Target, a gamma carbonic anhydrase family protein from Pseudomonadota: ENAVLHSDAGIEMHIGDYVTIGHQAMLHGCTIGDNSLIGIQAIILNNAVIGKNCIIGANALIPEGKVIPDNSVVMGSPGKVIKTLD

Starting binder, a 76-residue miniprotein: GHKRLYPFAFPFDSEARAESRAAWVREQFGDDVEAQVYRPRDISEASARLRDTFREAARFASDDEWILAMLIEAED

The site is a largely hydrophobic stretch of target strands carrying Leu37, Ile55, Val73, Met75 and Ile82, bordered by Thr20, His23, Asn35 and Lys83. The binder covers it with its first and third strands, both helices and nearby loops. All structures and binding effects here are computed, not measured. Each mutant is compared with the parent, the best design so far, and every replacement is in the binder.

What is the predicted effect of F10K, E65P and E73L on binding?

Result: Strongly negative. In the parent, first-strand Phe10 covers target Leu37, Ile38, Gly39 and Ile55. Loop residue Glu65 hydrogen-bonds to target His23, and third-strand Glu73 makes a backbone hydrogen bond to target Lys83. The mutant cannot be placed reliably, so its contacts are unknown, though lysine's charge plausibly suits that greasy patch poorly.

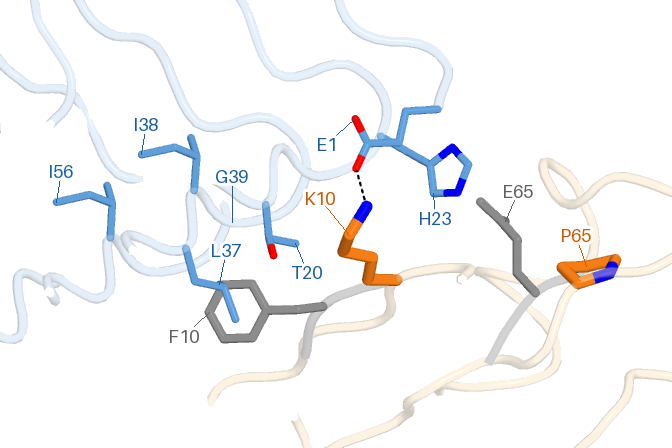
F10K and E65P near target Leu37, Ile38 and His23, with old side chains gray, new ones orange and target residues blue. Each close-up shows one of several predicted models, with close polar atoms joined by dashes; some don't hold up in repeat predictions, and the text doesn't count them.

What is the expected binding outcome of P11V with A48P?

Result: Probably improved binding. First-strand Pro11 touches target Gly22 and His23, while valine keeps only His23. Position 48, in the second helix, has no lasting target contact before or after. The contacts do not explain the gain, though valine's preference for strands may contribute. This mutant becomes the parent.

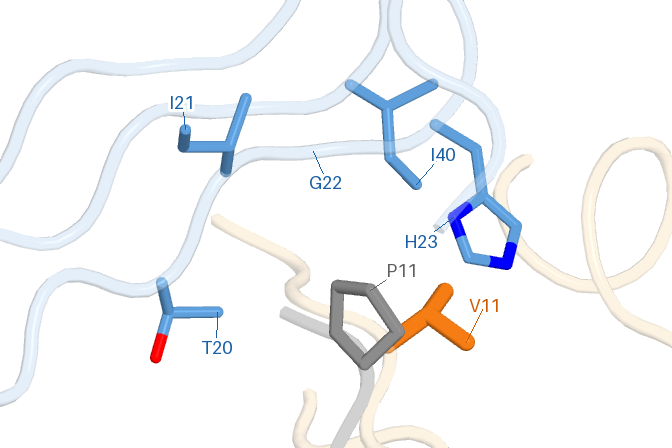
P11V beside target Gly22 and His23.

Are F29Y and A74N predicted to help or harm binding?

Result: They harm it. In the first helix, Tyr29 keeps phenylalanine's contacts with target Ile55, Val73, Lys83 and Leu85. In the third strand, Asn74 trades alanine's packing against target Ile82 for a hydrogen bond to its backbone, still touching target Lys83. Binder Trp24 loses target Leu85. Either new polar group may be costly in these mostly nonpolar surroundings.

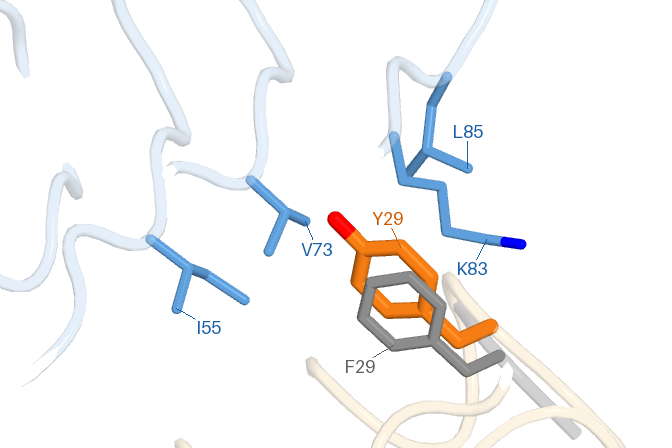
F29Y among target Ile55, Val73, Lys83 and Leu85.

Do F29L, R39Q and R49N favour or disfavour predicted binding?

Result: They favour it. Leu29 stays against target Lys83 and Leu85 but gives up Ile55 and Val73, so a ring is apparently dispensable here. Positions 39, in a loop, and 49, in the second helix, make no stable target contact either way. Losing their positive charges could matter, but the contacts single out no cause. All three replacements enter the parent.

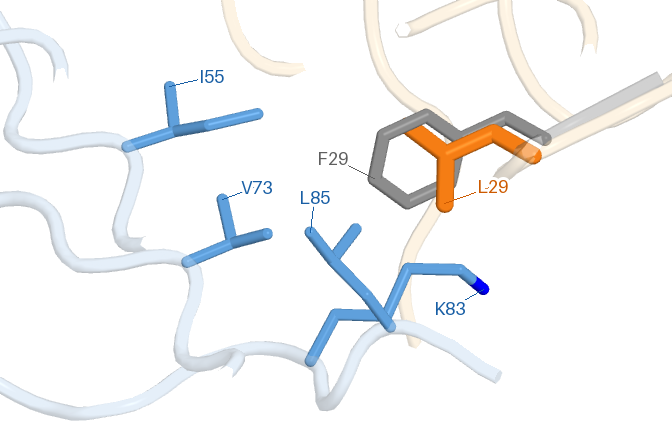
F29L with target Ile55, Val73, Lys83 and Leu85.

How do F8L, F12V and E65S affect modelled binding?

Result: Very negatively. First-strand Phe8 spans target Ile55, Ile56, Gly57, Val73, Met75 and Ile82, of which leucine reaches only Gly57 and Met75. Further along that strand, Val12 loses phenylalanine's contact with target Thr20, and Ser65 loses the hydrogen bond to target His23. All three side chains shrink, probably leaving the site poorly filled.

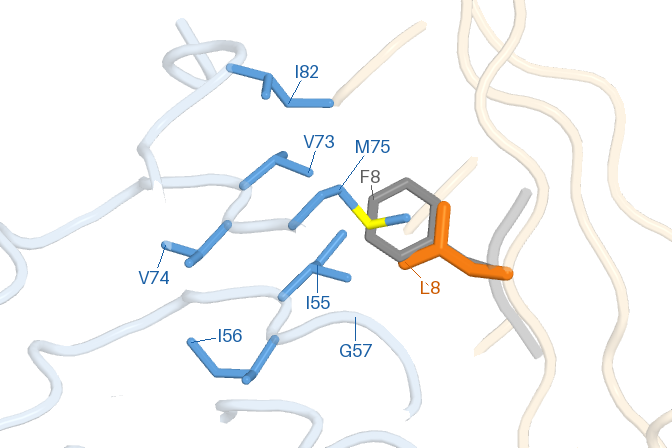
F8L facing target Ile55, Gly57, Val73 and Met75.

What binding outcome is expected from P7E with E65P?

Result: Probably much diminished binding. First-strand position 7 only grazes target Met75, as either proline or glutamate. Pro65 cannot replace glutamate's side-chain hydrogen bond and loses target His23 altogether. Binder Phe8 also slips off target Ile56 and Ile82, so the cost may be shared between both replacements.

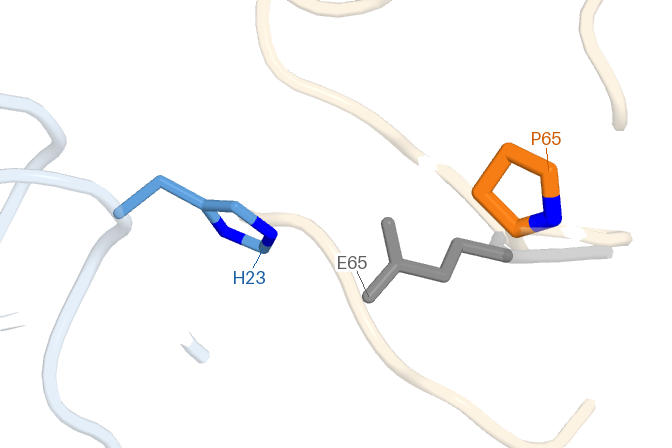
E65P beside target His23.

Should A57I, I72Y and A74Q help or harm binding in the model?

Result: They harm it greatly. In the parent, second-helix Ala57 brushes target Ile40, third-strand Ile72 brushes target Ile55, Val73 and Lys83, and Ala74 rests against target Ile82 and Lys83. Every replacement adds bulk, so crowding is plausible, but the mutant yields no dependable binding arrangement to inspect.

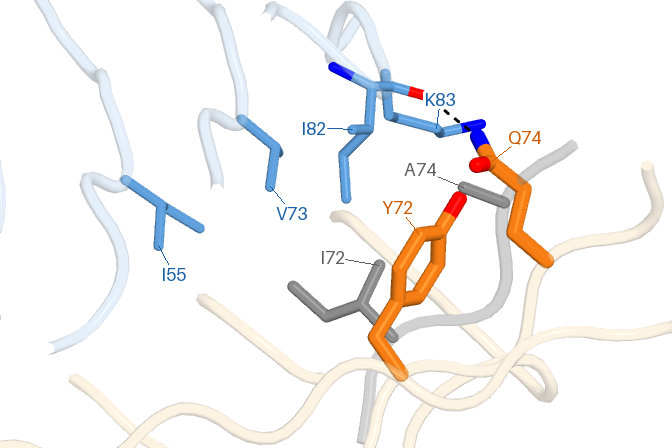
I72Y and A74Q near target Ile55, Val73, Ile82 and Lys83.

Is binding predicted to be favoured or disfavoured by P7F, F10W and R21V?

Result: Strongly disfavoured. Phe7, like proline, hardly meets target Met75. Trp10 still covers target Leu37, Gly39 and Ile55, and hydrogen-bonds to the Ile38 backbone. In the first helix, Arg21 hydrogen-bonds to the backbone of target Tyr18 and Asn35, whereas valine merely touches target Leu37. Binder Glu65 also loses its bond to target His23. The new hydrogen bond apparently cannot offset these losses.

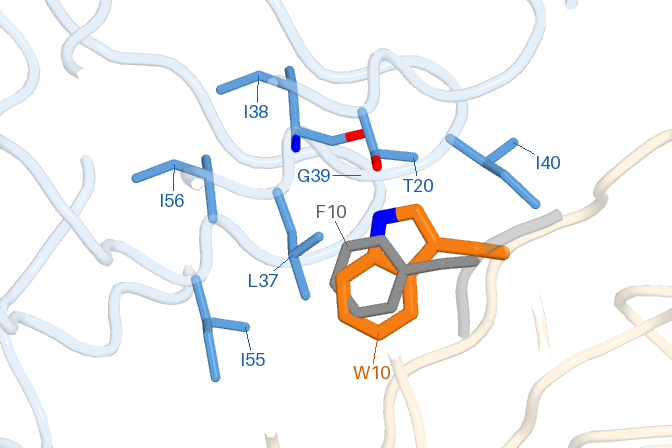
F10W over target Leu37, Ile38, Gly39 and Ile55.

What is the computed effect of R21E and Q28L on binding?

Result: Sharply negative. Glu21 still touches target Leu37 but loses the bonds to the target's Tyr18 and Asn35 backbone. Arginine can donate hydrogen bonds to backbone carbonyls, while a carboxylate cannot. First-helix position 28 stays marginal near target Leu85, making position 21 the likelier cause.

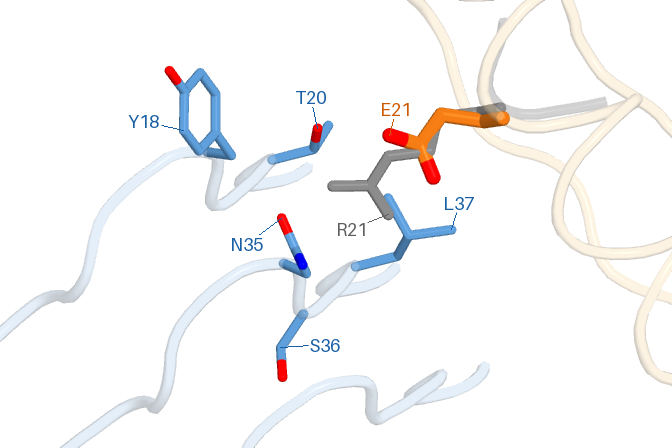
R21E near target Tyr18, Asn35 and Leu37.

What is the expected outcome for binding of R21T with A57M?

Result: Probably far weaker binding. Thr21 also keeps only target Leu37. Its hydroxyl can donate a hydrogen bond but presumably lacks arginine's reach. Met57 skims target Ile40 much as alanine does, while binder Phe60 loses target His23.

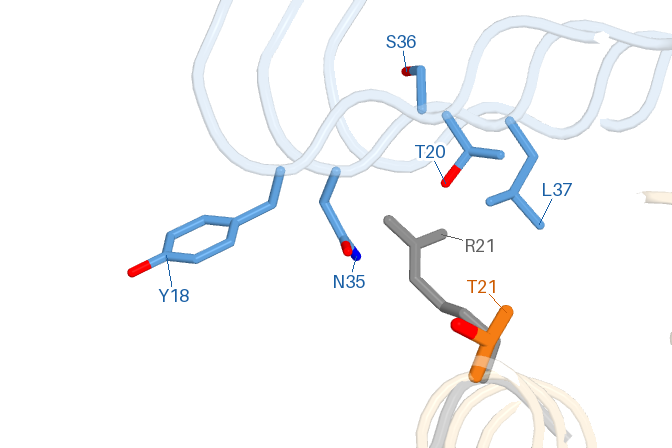
R21T near target Tyr18, Asn35 and Leu37.

Are F12G and E65Y likely to help or harm modelled binding?

Result: They harm it badly. Gly12 has no side chain to lay against target Thr20 and may loosen the strand. Tyr65 touches target His23 without glutamate's hydrogen bond. Binder Arg21 gains hydrogen bonds to target Thr20 and Asn35, but these do not rescue the mutant.

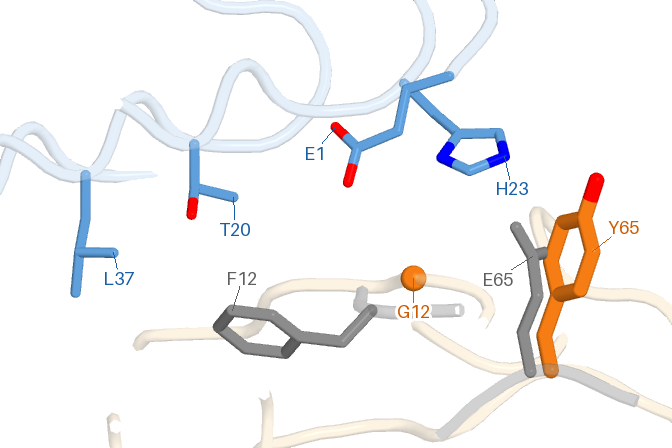
E65Y and F12G with target His23, Thr20 and Leu37.

Do F12Y and I72L favour or disfavour computed binding?

Result: They disfavour it heavily. Tyr12 keeps phenylalanine's contact with target Thr20 and adds a hydrogen bond, while Leu72 turns a glancing contact with target Lys83 into a firmer one. However, binder Arg21 loses its bonds to the target's Tyr18 and Asn35 backbone, and binder Phe8 loses target Ile82. The local gains seem to displace more valuable interactions.

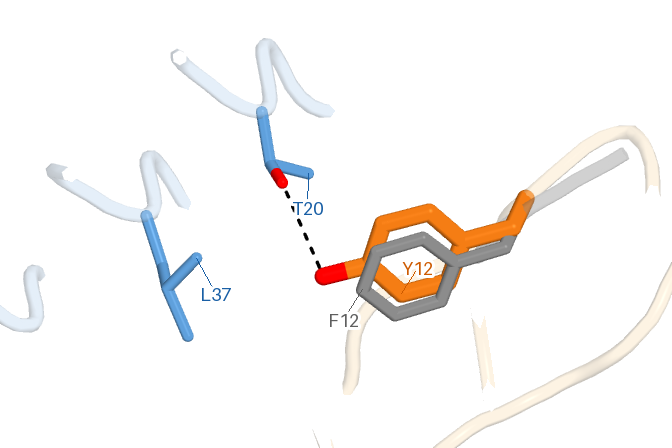
F12Y beside target Thr20 and Leu37.

What effect are A9P and Q28R predicted to have on binding?

Result: Positive. First-strand Ala9 only skims target Gly39 and Ile40, whereas proline settles against target Ala58 and may stiffen the strand. Arg28 lies against target Leu85, which glutamine scarcely reaches. Binder Phe12 gains target Leu37, although binder Phe8 and Phe10 lose target Ile56 and Ile38, respectively. Either replacement could be responsible, and both join the parent.

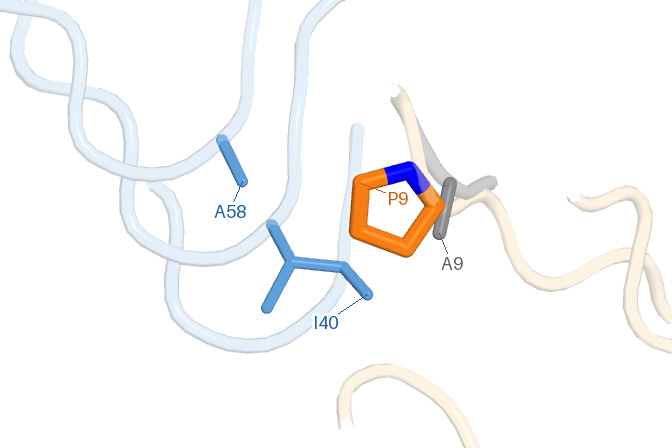
A9P near target Ile40 and Ala58.

What binding outcome is expected of F8L, F10I and V25W?

Result: Probably diminished binding. Leu8 touches only target Leu37 and Ile55, abandoning the area around Met75, and Ile10 moves from the target's Leu37 patch to Thr20. First-helix Trp25 reaches target Leu37, Asn53 and Ile55, where valine only brushes Ile55. Binder Arg21 loses its bond to the target Asn35 backbone. The added ring seems not to compensate for the two removed.

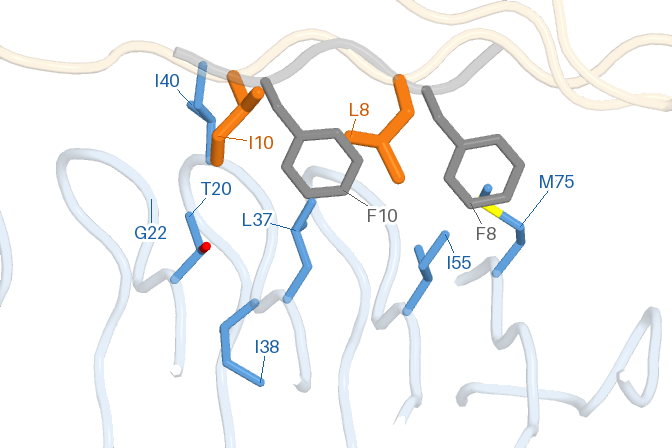
F8L and F10I among target Thr20, Leu37, Ile55 and Met75.

Are P7M and P9G predicted to help or harm binding?

Result: They harm it. Met7 remains as marginal near target Met75 as proline. Gly9 loses target Ala58 and only grazes target Ile40. Removing both prolines probably makes the strand more flexible as well as costing that contact.

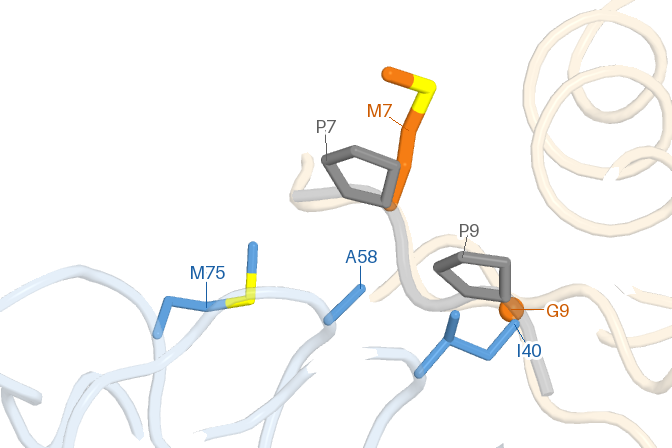
P9G and P7M near target Ile40, Ala58 and Met75.

Do F8L and V11R favour or disfavour binding in the prediction?

Result: They strongly disfavour it. Leu8 retains target Val73 and Met75 but loses Ile55, Gly57 and Ile82. Arg11 touches target His23, as valine does, but binder Glu65 loses its hydrogen bond there. Leucine again seems too small for its patch, and arginine may disturb the neighbouring polar contact.

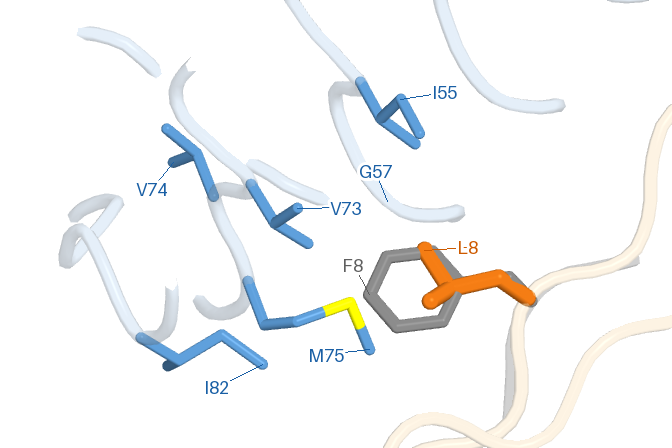
F8L with target Ile55, Gly57, Val73, Met75 and Ile82.

The best design overall carries A9P, P11V, Q28R, F29L, R39Q, A48P and R49N. It is predicted to bind far better than the starting binder, with a confidently modelled interface.

Final binder: GHKRLYPFPFVFDSEARAESRAAWVRERLGDDVEAQVYQPRDISEASPNLRDTFREAARFASDDEWILAMLIEAED

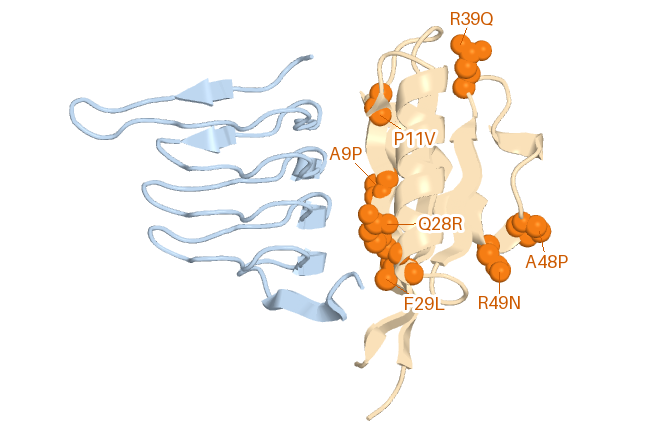
The final complex, with the target pale blue, the binder pale orange and side chains that differ from the start as orange spheres.

Because no replacement is tested alone, the target's preferences are inferred from combinations. The predictions favour phenylalanine at binder positions 8, 10 and 12, covering the target from Met75 and Ile82 across Ile55 and Leu37 to Thr20. They also favour a long hydrogen-bond donor, Arg21, for the target's Tyr18 and Asn35 backbone, and an acceptor, Glu65, for target His23. Every mutant that changes one of these five positions fares worse.

Around that core, the predictions favour Pro9 against target Ala58, a compact Val11 by target His23, Arg28 and Leu29 against target Leu85, and a small Ala74 by target Ile82. Binder Tyr6, Trp24 and Phe60 supply further aromatic packing, and Asp32 forms a salt bridge with target Lys83, though none of these is varied. The changes to avoid are shrinking the first-strand rings, shortening Arg21, enlarging Ala74, and adding hydrogen bonds at the expense of existing contacts.